The site on this target, a CdiI family contact-dependent growth inhibition immunity protein from Flavobacteriales, poses a problem of mixed chemistry. A binder must cover a helix bearing a tryptophan while also satisfying a strand edge and loops rich in polar and charged groups. All structures and binding effects here are model predictions, not experimental findings.

The target sequence: MIKSASIYKFNTGKIILHPKNRVKDSASYASGPYIIEQDLTYKEIAEKLLATLEHSIDDAPQPLDWKAIQKNHLTSMGVKTMKVLHDNSLYVSVFTKDGNYNIQPYINKGSKQGFHGTKDKIIIPTNSSIEELATALEDSFNKCS

The starting binder, a 70-residue miniprotein: NEEEAEERKFDLVARITASKGKGDKELKVTAKEFPGLTPEKAVAFLRSMAAFEFPLKFEEKDGVFTIYLN

Predicted complex (target, then binder):
Amino acid sequence: MIKSASIYKFNTGKIILHPKNRVKDSASYASGPYIIEQDLTYKEIAEKLLATLEHSIDDAPQPLDWKAIQKNHLTSMGVKTMKVLHDNSLYVSVFTKDGNYNIQPYINKGSKQGFHGTKDKIIIPTNSSIEELATALEDSFNKCS
Amino acid sequence: NEEEAEERKFDLVARITASKGKGDKELKVTAKEFPGLTPEKAVAFLRSMAAFEFPLKFEEKDGVFTIYLN
Repeated sequence: MIKSASIYKFNTGKIILHPKNRVKDSASYASGPYIIEQDLTYKEIAEKLLATLEHSIDDAPQPLDWKAIQKNHLTSMGVKTMKVLHDNSLYVSVFTKDGNYNIQPYINKGSKQGFHGTKDKIIIPTNSSIEELATALEDSFNKCS
Repeated sequence: NEEEAEERKFDLVARITASKGKGDKELKVTAKEFPGLTPEKAVAFLRSMAAFEFPLKFEEKDGVFTIYLN
């Protein structure tokens, strides 16, 4: 069972978390609900991440309309274009697998190429404390660019 | 036209997602469906739409795109 979520930190201090749904043996796509907050501590981000992961669906059916998926994502993020995301935020992806959080920082390669995952993944057990998870999230965001 | 070409990119996401879910190792499409698109731009678009757990190697030869799904 794989559960996953996205965490965005904007240069304005806005934080957005949302789950992802995974098509069986295939891709994951953005789903809701979206949490939008301002100036959260990493402990608060960790707490909201746990709640967000509970909404992640494994073995979801493939969306019938990928254009609608993108439109809903942009609307839910409160941005007009993917360019706004890429110009103004840092991105960390989190998924659970085999009893571990996998916390992956992304490199922002500009608005035309977007976020690219790095090899700097941080792996900690899912029975880690909220404080350990918060530290791992902070470390991961410090590796974003 | 440009709007129709943009719509076809969403169809590509659907095709790749379905093909990967079936266990296919590659997918071939024609380059005429994506005028002016390079492998780099195609990968960037696909990654903006969905998270894939593989590199999405993308090769163009003689008007045919081969997309590696492993």

At the outset, the binder's Phe10, Val13, Thr17, Met49 and Ala50 gather around target Trp66. Binder Glu7 forms a salt bridge with target Lys67, and binder Ala51 pairs its backbone with that of target Ser28. Every edit is made to the binder, and each design is compared with the incumbent, the best so far.

Problem: How do alanine 18 to methionine and glycine 21 to lysine change binding?

Solution: Predicted binding stays about the same, so the incumbent stands. Both first-helix positions previously only graze the target. Met18 now rests on target Gln62, while Lys21 lies against target Val23 and hydrogen-bonds to the Lys24 backbone. Binder Thr17 trades packing on Val23 and Gln62 for a hydrogen bond to Gln62. The added contacts bring no net benefit.

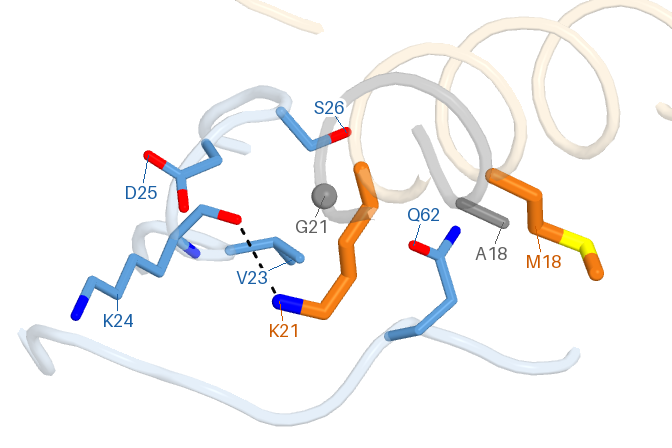
Glycine 21 to lysine and alanine 18 to methionine near target Val23, Lys24 and Gln62, with old side chains gray, new ones orange and target residues blue. Throughout, dashed lines are the polar contacts of just the one model drawn; the text goes by what most predictions agree on, which may be fewer bonds.

Problem: Might aspartate 11 to glutamate with serine 19 to alanine bind more poorly?

Solution: Yes, poorer binding is expected. Neither first-helix position holds a target contact before or after, and Thr17 makes the same trade as in the previous design. The contacts do not explain the loss.

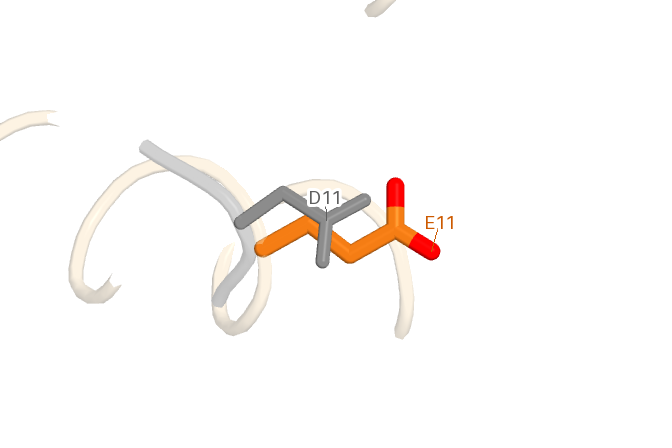
Aspartate 11 to glutamate, with no target residue close enough to draw.

Problem: Imagine the incumbent with isoleucine 16 to glutamine, methionine 49 to phenylalanine and phenylalanine 52 to methionine. How would its affinity compare?

Solution: Predicted affinity is far lower, and no reliable binding arrangement emerges. In the incumbent, Ile16 brushes target Ser26, Met49 in the second helix lies against Trp66 and Gln70, and Phe52 in the following loop covers Ala27. Reshaping three nonpolar side chains may spoil the fit, but none can be singled out.

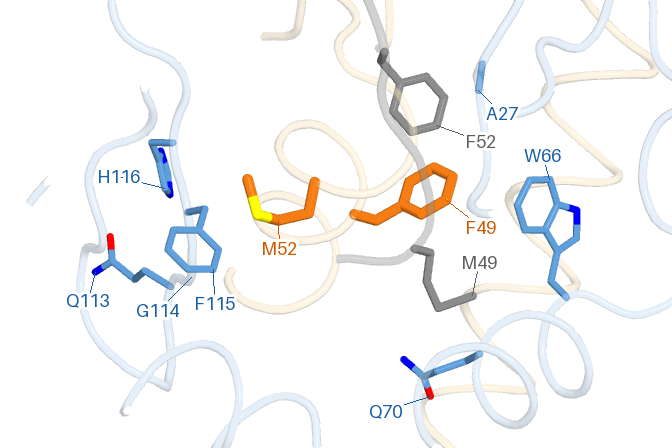
Phenylalanine 52 to methionine and methionine 49 to phenylalanine, laid onto the earlier pose near target Ala27, Trp66 and Gln70.

Problem: Would lysine 20 to tyrosine, alanine 50 to histidine and phenylalanine 52 to leucine keep, gain or lose binding?

Solution: A large loss is predicted, again without a dependable pose. The original residues lean on target Ser26, Trp66 and Ala27, respectively. A histidine ring may be too big for the space that alanine's methyl group fills, though the other edits could matter as much.

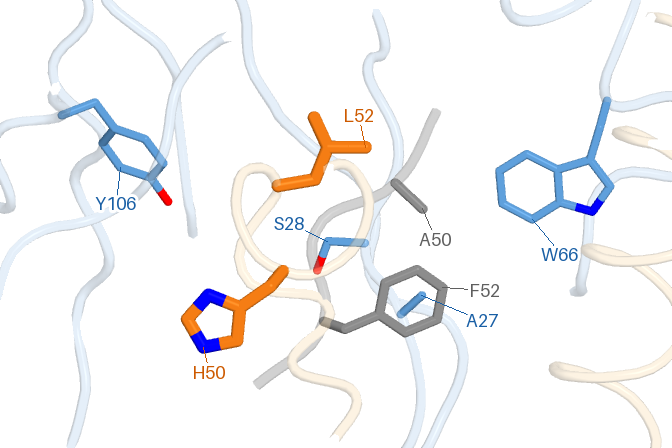
Alanine 50 to histidine and phenylalanine 52 to leucine, laid onto the earlier pose near target Ala27, Ser28 and Trp66.

Problem: Which binds more tightly, the incumbent or a design with alanine 18 to valine and lysine 20 to glutamate?

Solution: The incumbent, by a wide predicted margin. The new design finds no convincing placement. Lys20 normally sits against target Ser26, so glutamate could bring a negative charge near target Asp25. Valine, replacing an alanine that skims Gln62, also suits helices less well. Either might contribute.

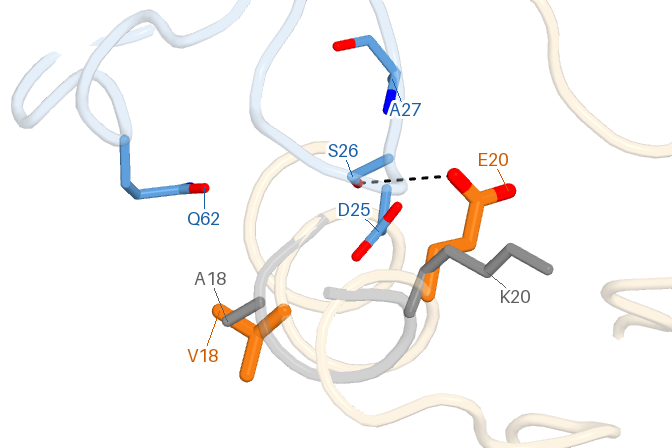
Lysine 20 to glutamate and alanine 18 to valine, with target Asp25, Ser26 and Gln62.

Problem: Valine 13 to leucine with alanine 50 to threonine: gain, loss or wash?

Solution: A large predicted loss. Both positions still touch target Trp66, and Thr50 adds contact with Ala27 and a hydrogen bond to the Ser28 backbone. But the binder shifts. Thr17 forms new hydrogen bonds while losing its backbone bond to target Ser26, and Met49 leaves Trp66. The extra bulk plausibly pushes the binder out of its seat.

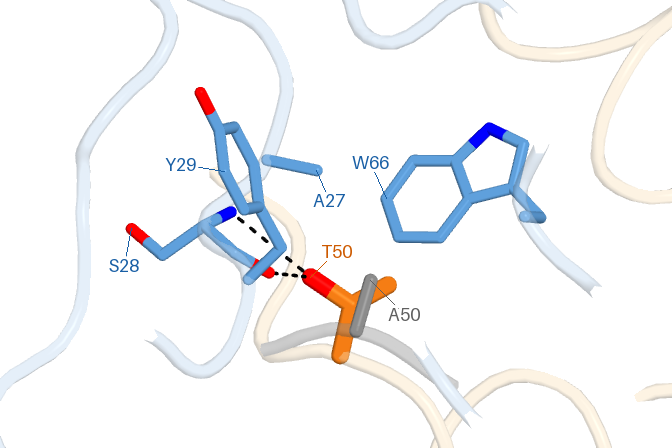
Alanine 50 to threonine beside target Ala27, Ser28 and Trp66.

Problem: What do alanine 14 to valine and alanine 44 to threonine do to binding?

Solution: They sharply erode it in the prediction. Val14 presses on target Trp66, which alanine only brushes. Thr44 replaces packing on target Gln113 with hydrogen bonds to the backbones of Lys112 and Gln113. These contacts do not explain the decline. One possibility is that both new residues, branched close to the backbone, strain their helices.

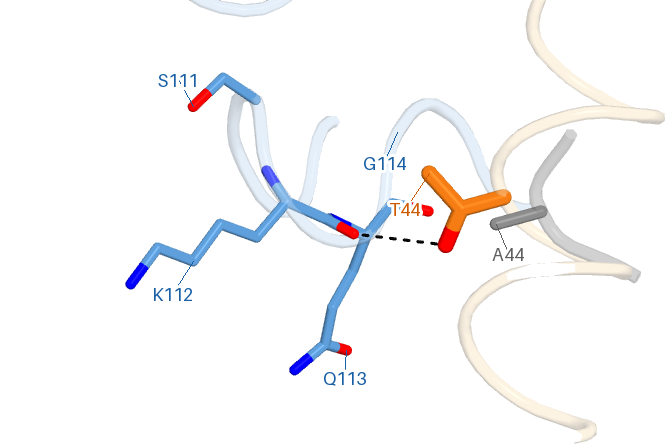
Alanine 44 to threonine beside target Lys112 and Gln113.

Problem: Should alanine 18 to histidine with lysine 20 to histidine weaken binding?

Solution: Yes, much poorer binding is expected. His18 scarcely reaches target Gln62, like the alanine before it. His20 stays against Ser26 and adds a hydrogen bond to the Asp25 backbone. Contacts offer no clear cause, although losing lysine's charge or flexibility may matter.

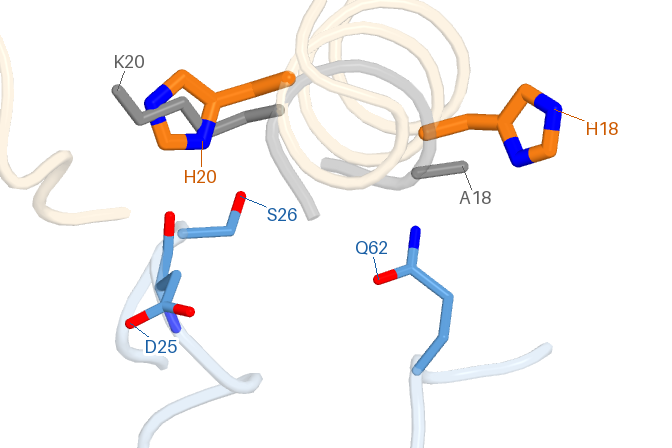
Lysine 20 to histidine and alanine 18 to histidine near target Asp25, Ser26 and Gln62.

Problem: Suppose the only edits are phenylalanine 10 to leucine and alanine 50 to aspartate. How does affinity compare?

Solution: Modelled affinity is far lower, with no trustworthy pose. Phe10 spans target Trp66, Lys67 and Gln70, a surface that leucine would cover less fully. Aspartate puts a charge where Ala50 meets Trp66, and shielding a charge from water is costly. Both explanations are plausible.

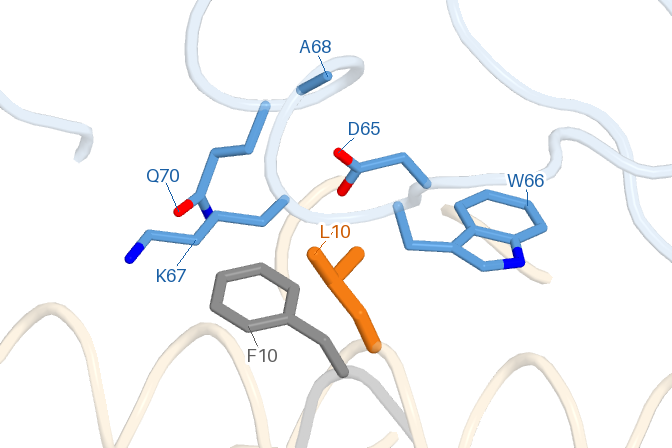
Phenylalanine 10 to leucine, laid onto the earlier pose near target Trp66, Lys67 and Gln70.

Problem: Is a design with glutamate 7 to isoleucine and alanine 14 to phenylalanine likely to keep, gain or lose binding?

Solution: It is predicted to lose binding. Isoleucine cannot make the salt bridge to target Lys67, and neither new side chain keeps a stable target contact. The binder shifts, taking Met49 off Trp66. The missing charge pair may contribute, but its effect cannot be separated from that of Phe14.

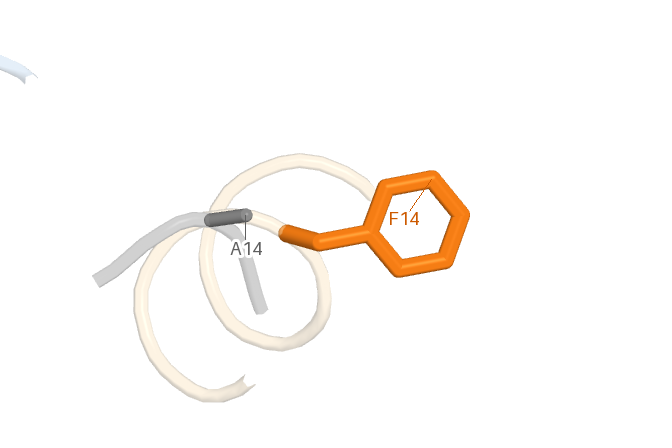
Alanine 14 to phenylalanine, with the old binder laid onto the new pose and no target residue close enough to draw.

Problem: Between the incumbent and a design with phenylalanine 10 to histidine and glycine 21 to aspartate, which binds more tightly?

Solution: The prediction favors the incumbent. The new design docks differently, with His10 away from target Trp66, Lys67 and Gln70 and only skimming Gln104 and Thr118. Asp21 loses glycine's light touch on the target's Lys24 to Ser26 stretch. A smaller, more polar ring may anchor position 10 poorly, or Asp21 may be repelled by target Asp25.

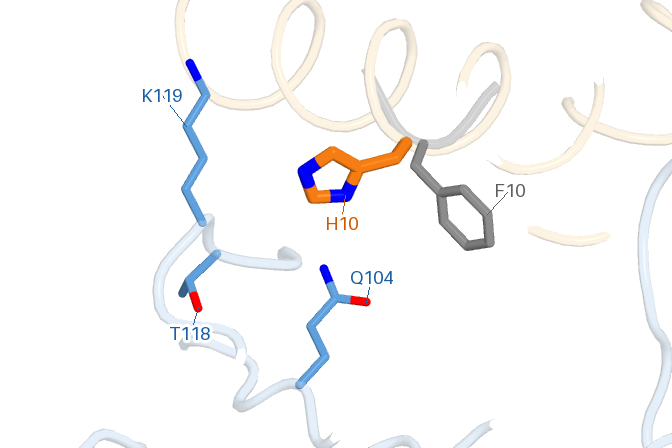
Phenylalanine 10 to histidine near target Gln104, Thr118 and Lys119, with the old binder laid onto the new pose.

Problem: Alanine 18 to lysine with glycine 36 to arginine: gain, loss or wash?

Solution: A predicted gain, and this design becomes the incumbent. Lys18 still only grazes target Gln62, and position 36 in the second helix has no lasting target contact either way. Thr17 gains its hydrogen bond to Gln62, but it also does so in losing designs. The contacts leave the gain unexplained; added positive charge or a steadier helix might account for it.

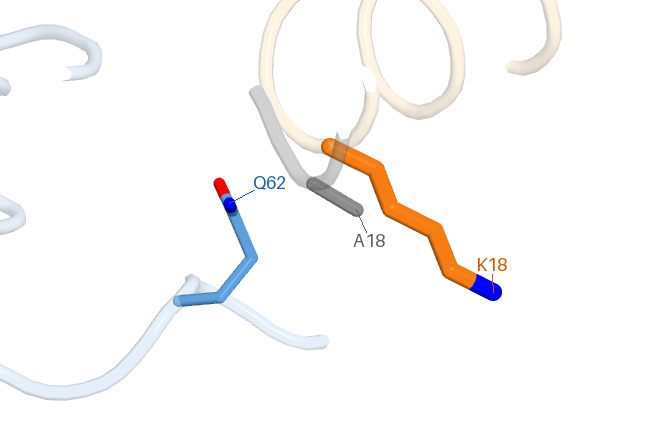
Alanine 18 to lysine near target Gln62.

Problem: How does threonine 17 to isoleucine affect binding?

Solution: It erodes predicted binding. Isoleucine keeps the backbone hydrogen bond to target Ser26 and the contact with Trp66, and adds packing on Val23 and Gln62. However, the hydrogen bonds to Gln62 disappear. Because this edit stands alone, it suggests that threonine's hydroxyl is worth more here than extra nonpolar surface.

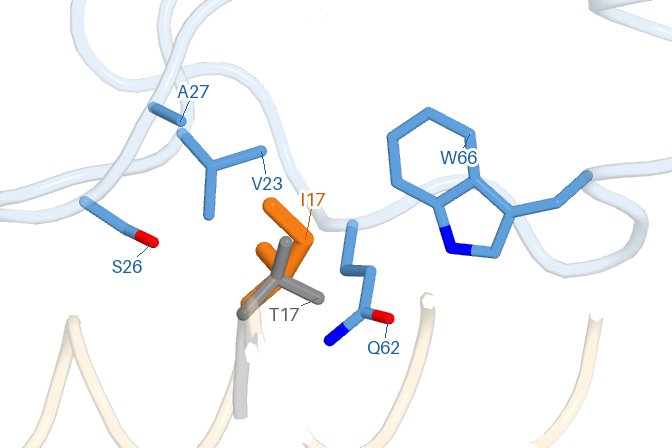
Threonine 17 to isoleucine among target Val23, Ser26, Gln62 and Trp66.

Problem: Might lysine 57 to glutamate bind more poorly?

Solution: Yes, poorer binding is expected. This position, in the binder's second strand, has no persistent target contact with either residue. The charge reversal may act at a distance or through the binder's own fold.

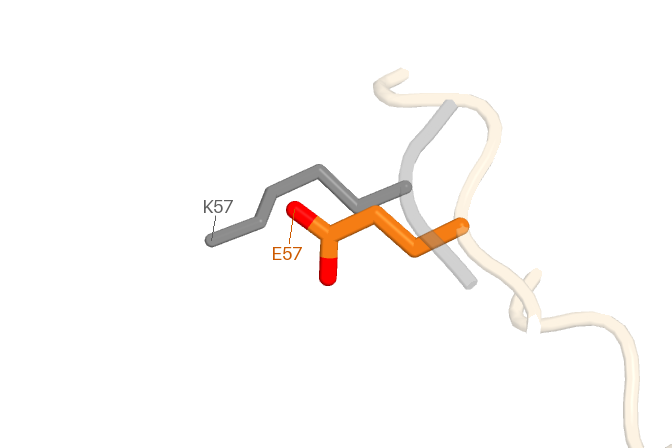
Lysine 57 to glutamate, with no target residue close enough to draw.

Problem: Picture the incumbent with alanine 14 to tyrosine, valine 43 to leucine and arginine 47 to histidine. How would its affinity compare?

Solution: Predicted affinity is higher, and all three edits enter the incumbent. Where Ala14 just touches target Trp66, Tyr14 spreads across Pro63, Leu64 and Trp66. Leu43 and His47 hold no firm target contact, although Arg47 previously brushes target His116. Binder Phe52 also gains contact with target Ser26, and Glu53 a salt bridge to Lys97. Tyrosine's broad face is a plausible contributor, but it is not tested alone, and the similar phenylalanine appears in a losing pair.

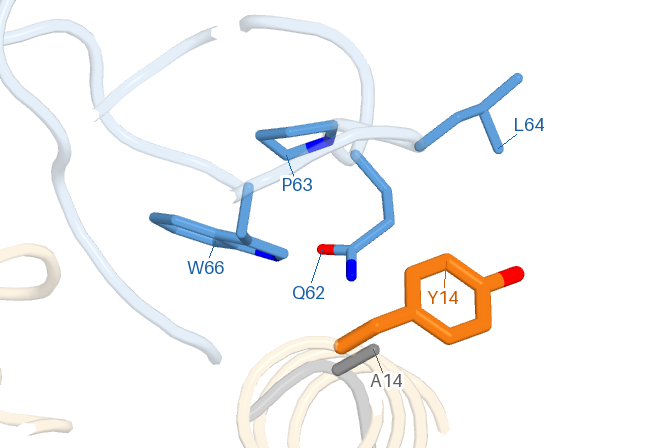
Alanine 14 to tyrosine beside target Pro63, Leu64 and Trp66.

Problem: Would lysine 20 to phenylalanine, methionine 49 to alanine and alanine 51 to glycine keep, gain or lose binding?

Solution: A large loss is predicted, with no settled pose. The edits remove the lysine lying along target Asp25 and Ser26 and the methionine covering Trp66 and Gln70. Glycine can still pair with the Ser28 backbone, but its flexibility may loosen the binder's loop. Any of the three could be responsible.

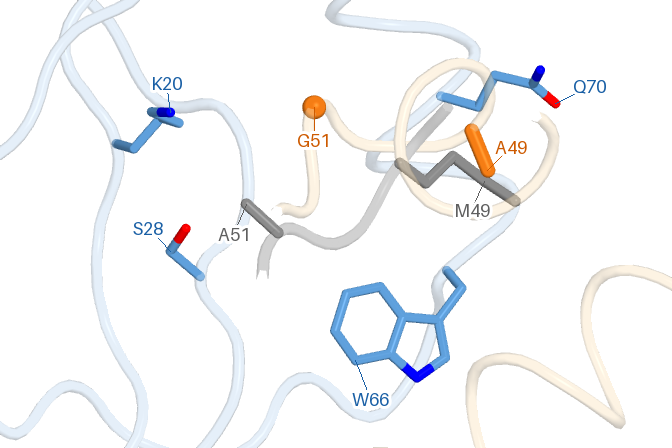
Methionine 49 to alanine and alanine 51 to glycine, with target Ser28, Trp66 and Gln70.

Problem: Which binds more tightly, the incumbent or the design with proline 39 to valine?

Solution: The valine design is predicted to, and it becomes the incumbent. Position 39 has no stable target contact in either, yet the pose shifts. Binder Phe45 moves onto target Trp66 as Tyr14 and Met49 leave it. Thr17 gains target Ala27 and Ala44 gains Lys112, while binder Lys20 releases Asp25. Removing proline's rigid ring probably acts indirectly, by changing how the second helix sits.

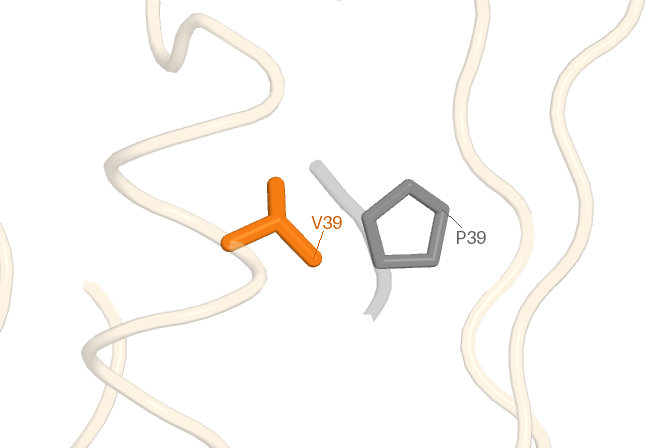
Proline 39 to valine, with the old binder laid onto the new pose and no target residue close enough to draw.

Problem: Methionine 49 to tyrosine: gain, loss or wash?

Solution: A predicted loss, so methionine stays. Met49 now rests on target His73. Tyrosine keeps that contact and also reaches Ala30, Gln70 and Met82. Despite touching more, the stiff ring may fit this space less comfortably than a flexible chain.

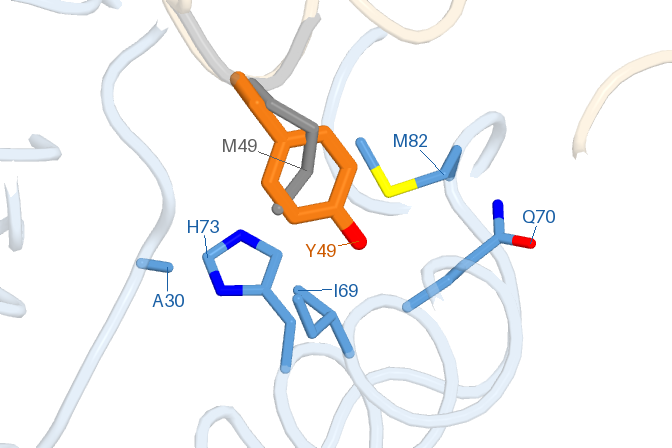
Methionine 49 to tyrosine among target Ala30, Gln70, His73 and Met82.

The best design overall carries alanine 14 to tyrosine, alanine 18 to lysine, glycine 36 to arginine, proline 39 to valine, valine 43 to leucine and arginine 47 to histidine. It is predicted to bind far better than the start, with a confidently modelled interface.

Its sequence: NEEEAEERKFDLVYRITKSKGKGDKELKVTAKEFPRLTVEKALAFLHSMAAFEFPLKFEEKDGVFTIYLN

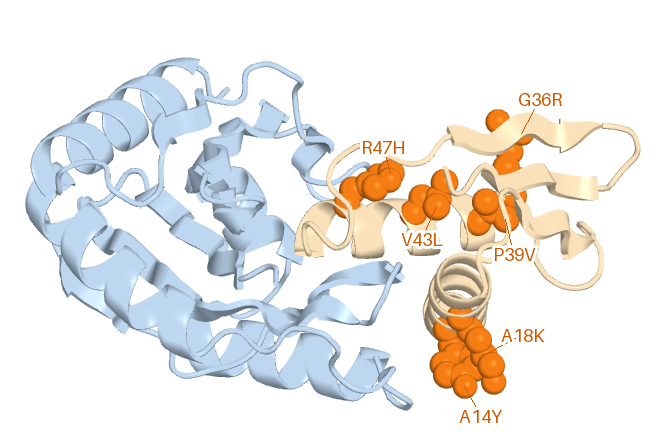
The final complex, with the target pale blue, the binder pale orange and side chains that differ from the start as orange spheres.

The predictions favor nonpolar cover for target Trp66, supplied by binder Phe10, Val13 and Phe45, with Tyr14 alongside on Gln62, Pro63 and Leu64. Position 17 is best served by a small hydroxyl-bearing side chain that can bond to target Gln62, and position 49 by flexible methionine against His73. In the final pose, binder His47 hydrogen-bonds to the target's Gln113 backbone, and Ser48 to His86.

The binder's loop carries the rest. Small Ala50 fits against target Tyr91 and Tyr106, Ala51 pairs with the Ser28 backbone, aromatic Phe52 covers Ser26 and Ala27, and acidic Glu53 meets Lys121. Binder Phe54 rests on target Thr118 and Lys119, and Pro55 on His116.

The predictions discourage replacing binder Phe10, Lys20 or Phe52, or enlarging Ala50, although those edits always come with others. Tested singly, isoleucine at 17, tyrosine at 49 and glutamate at 57 are each disfavored, while valine in place of Pro39 helps from outside the interface. Above all, the predictions favor side chains that let the whole binder sit well over those that merely touch more of the target.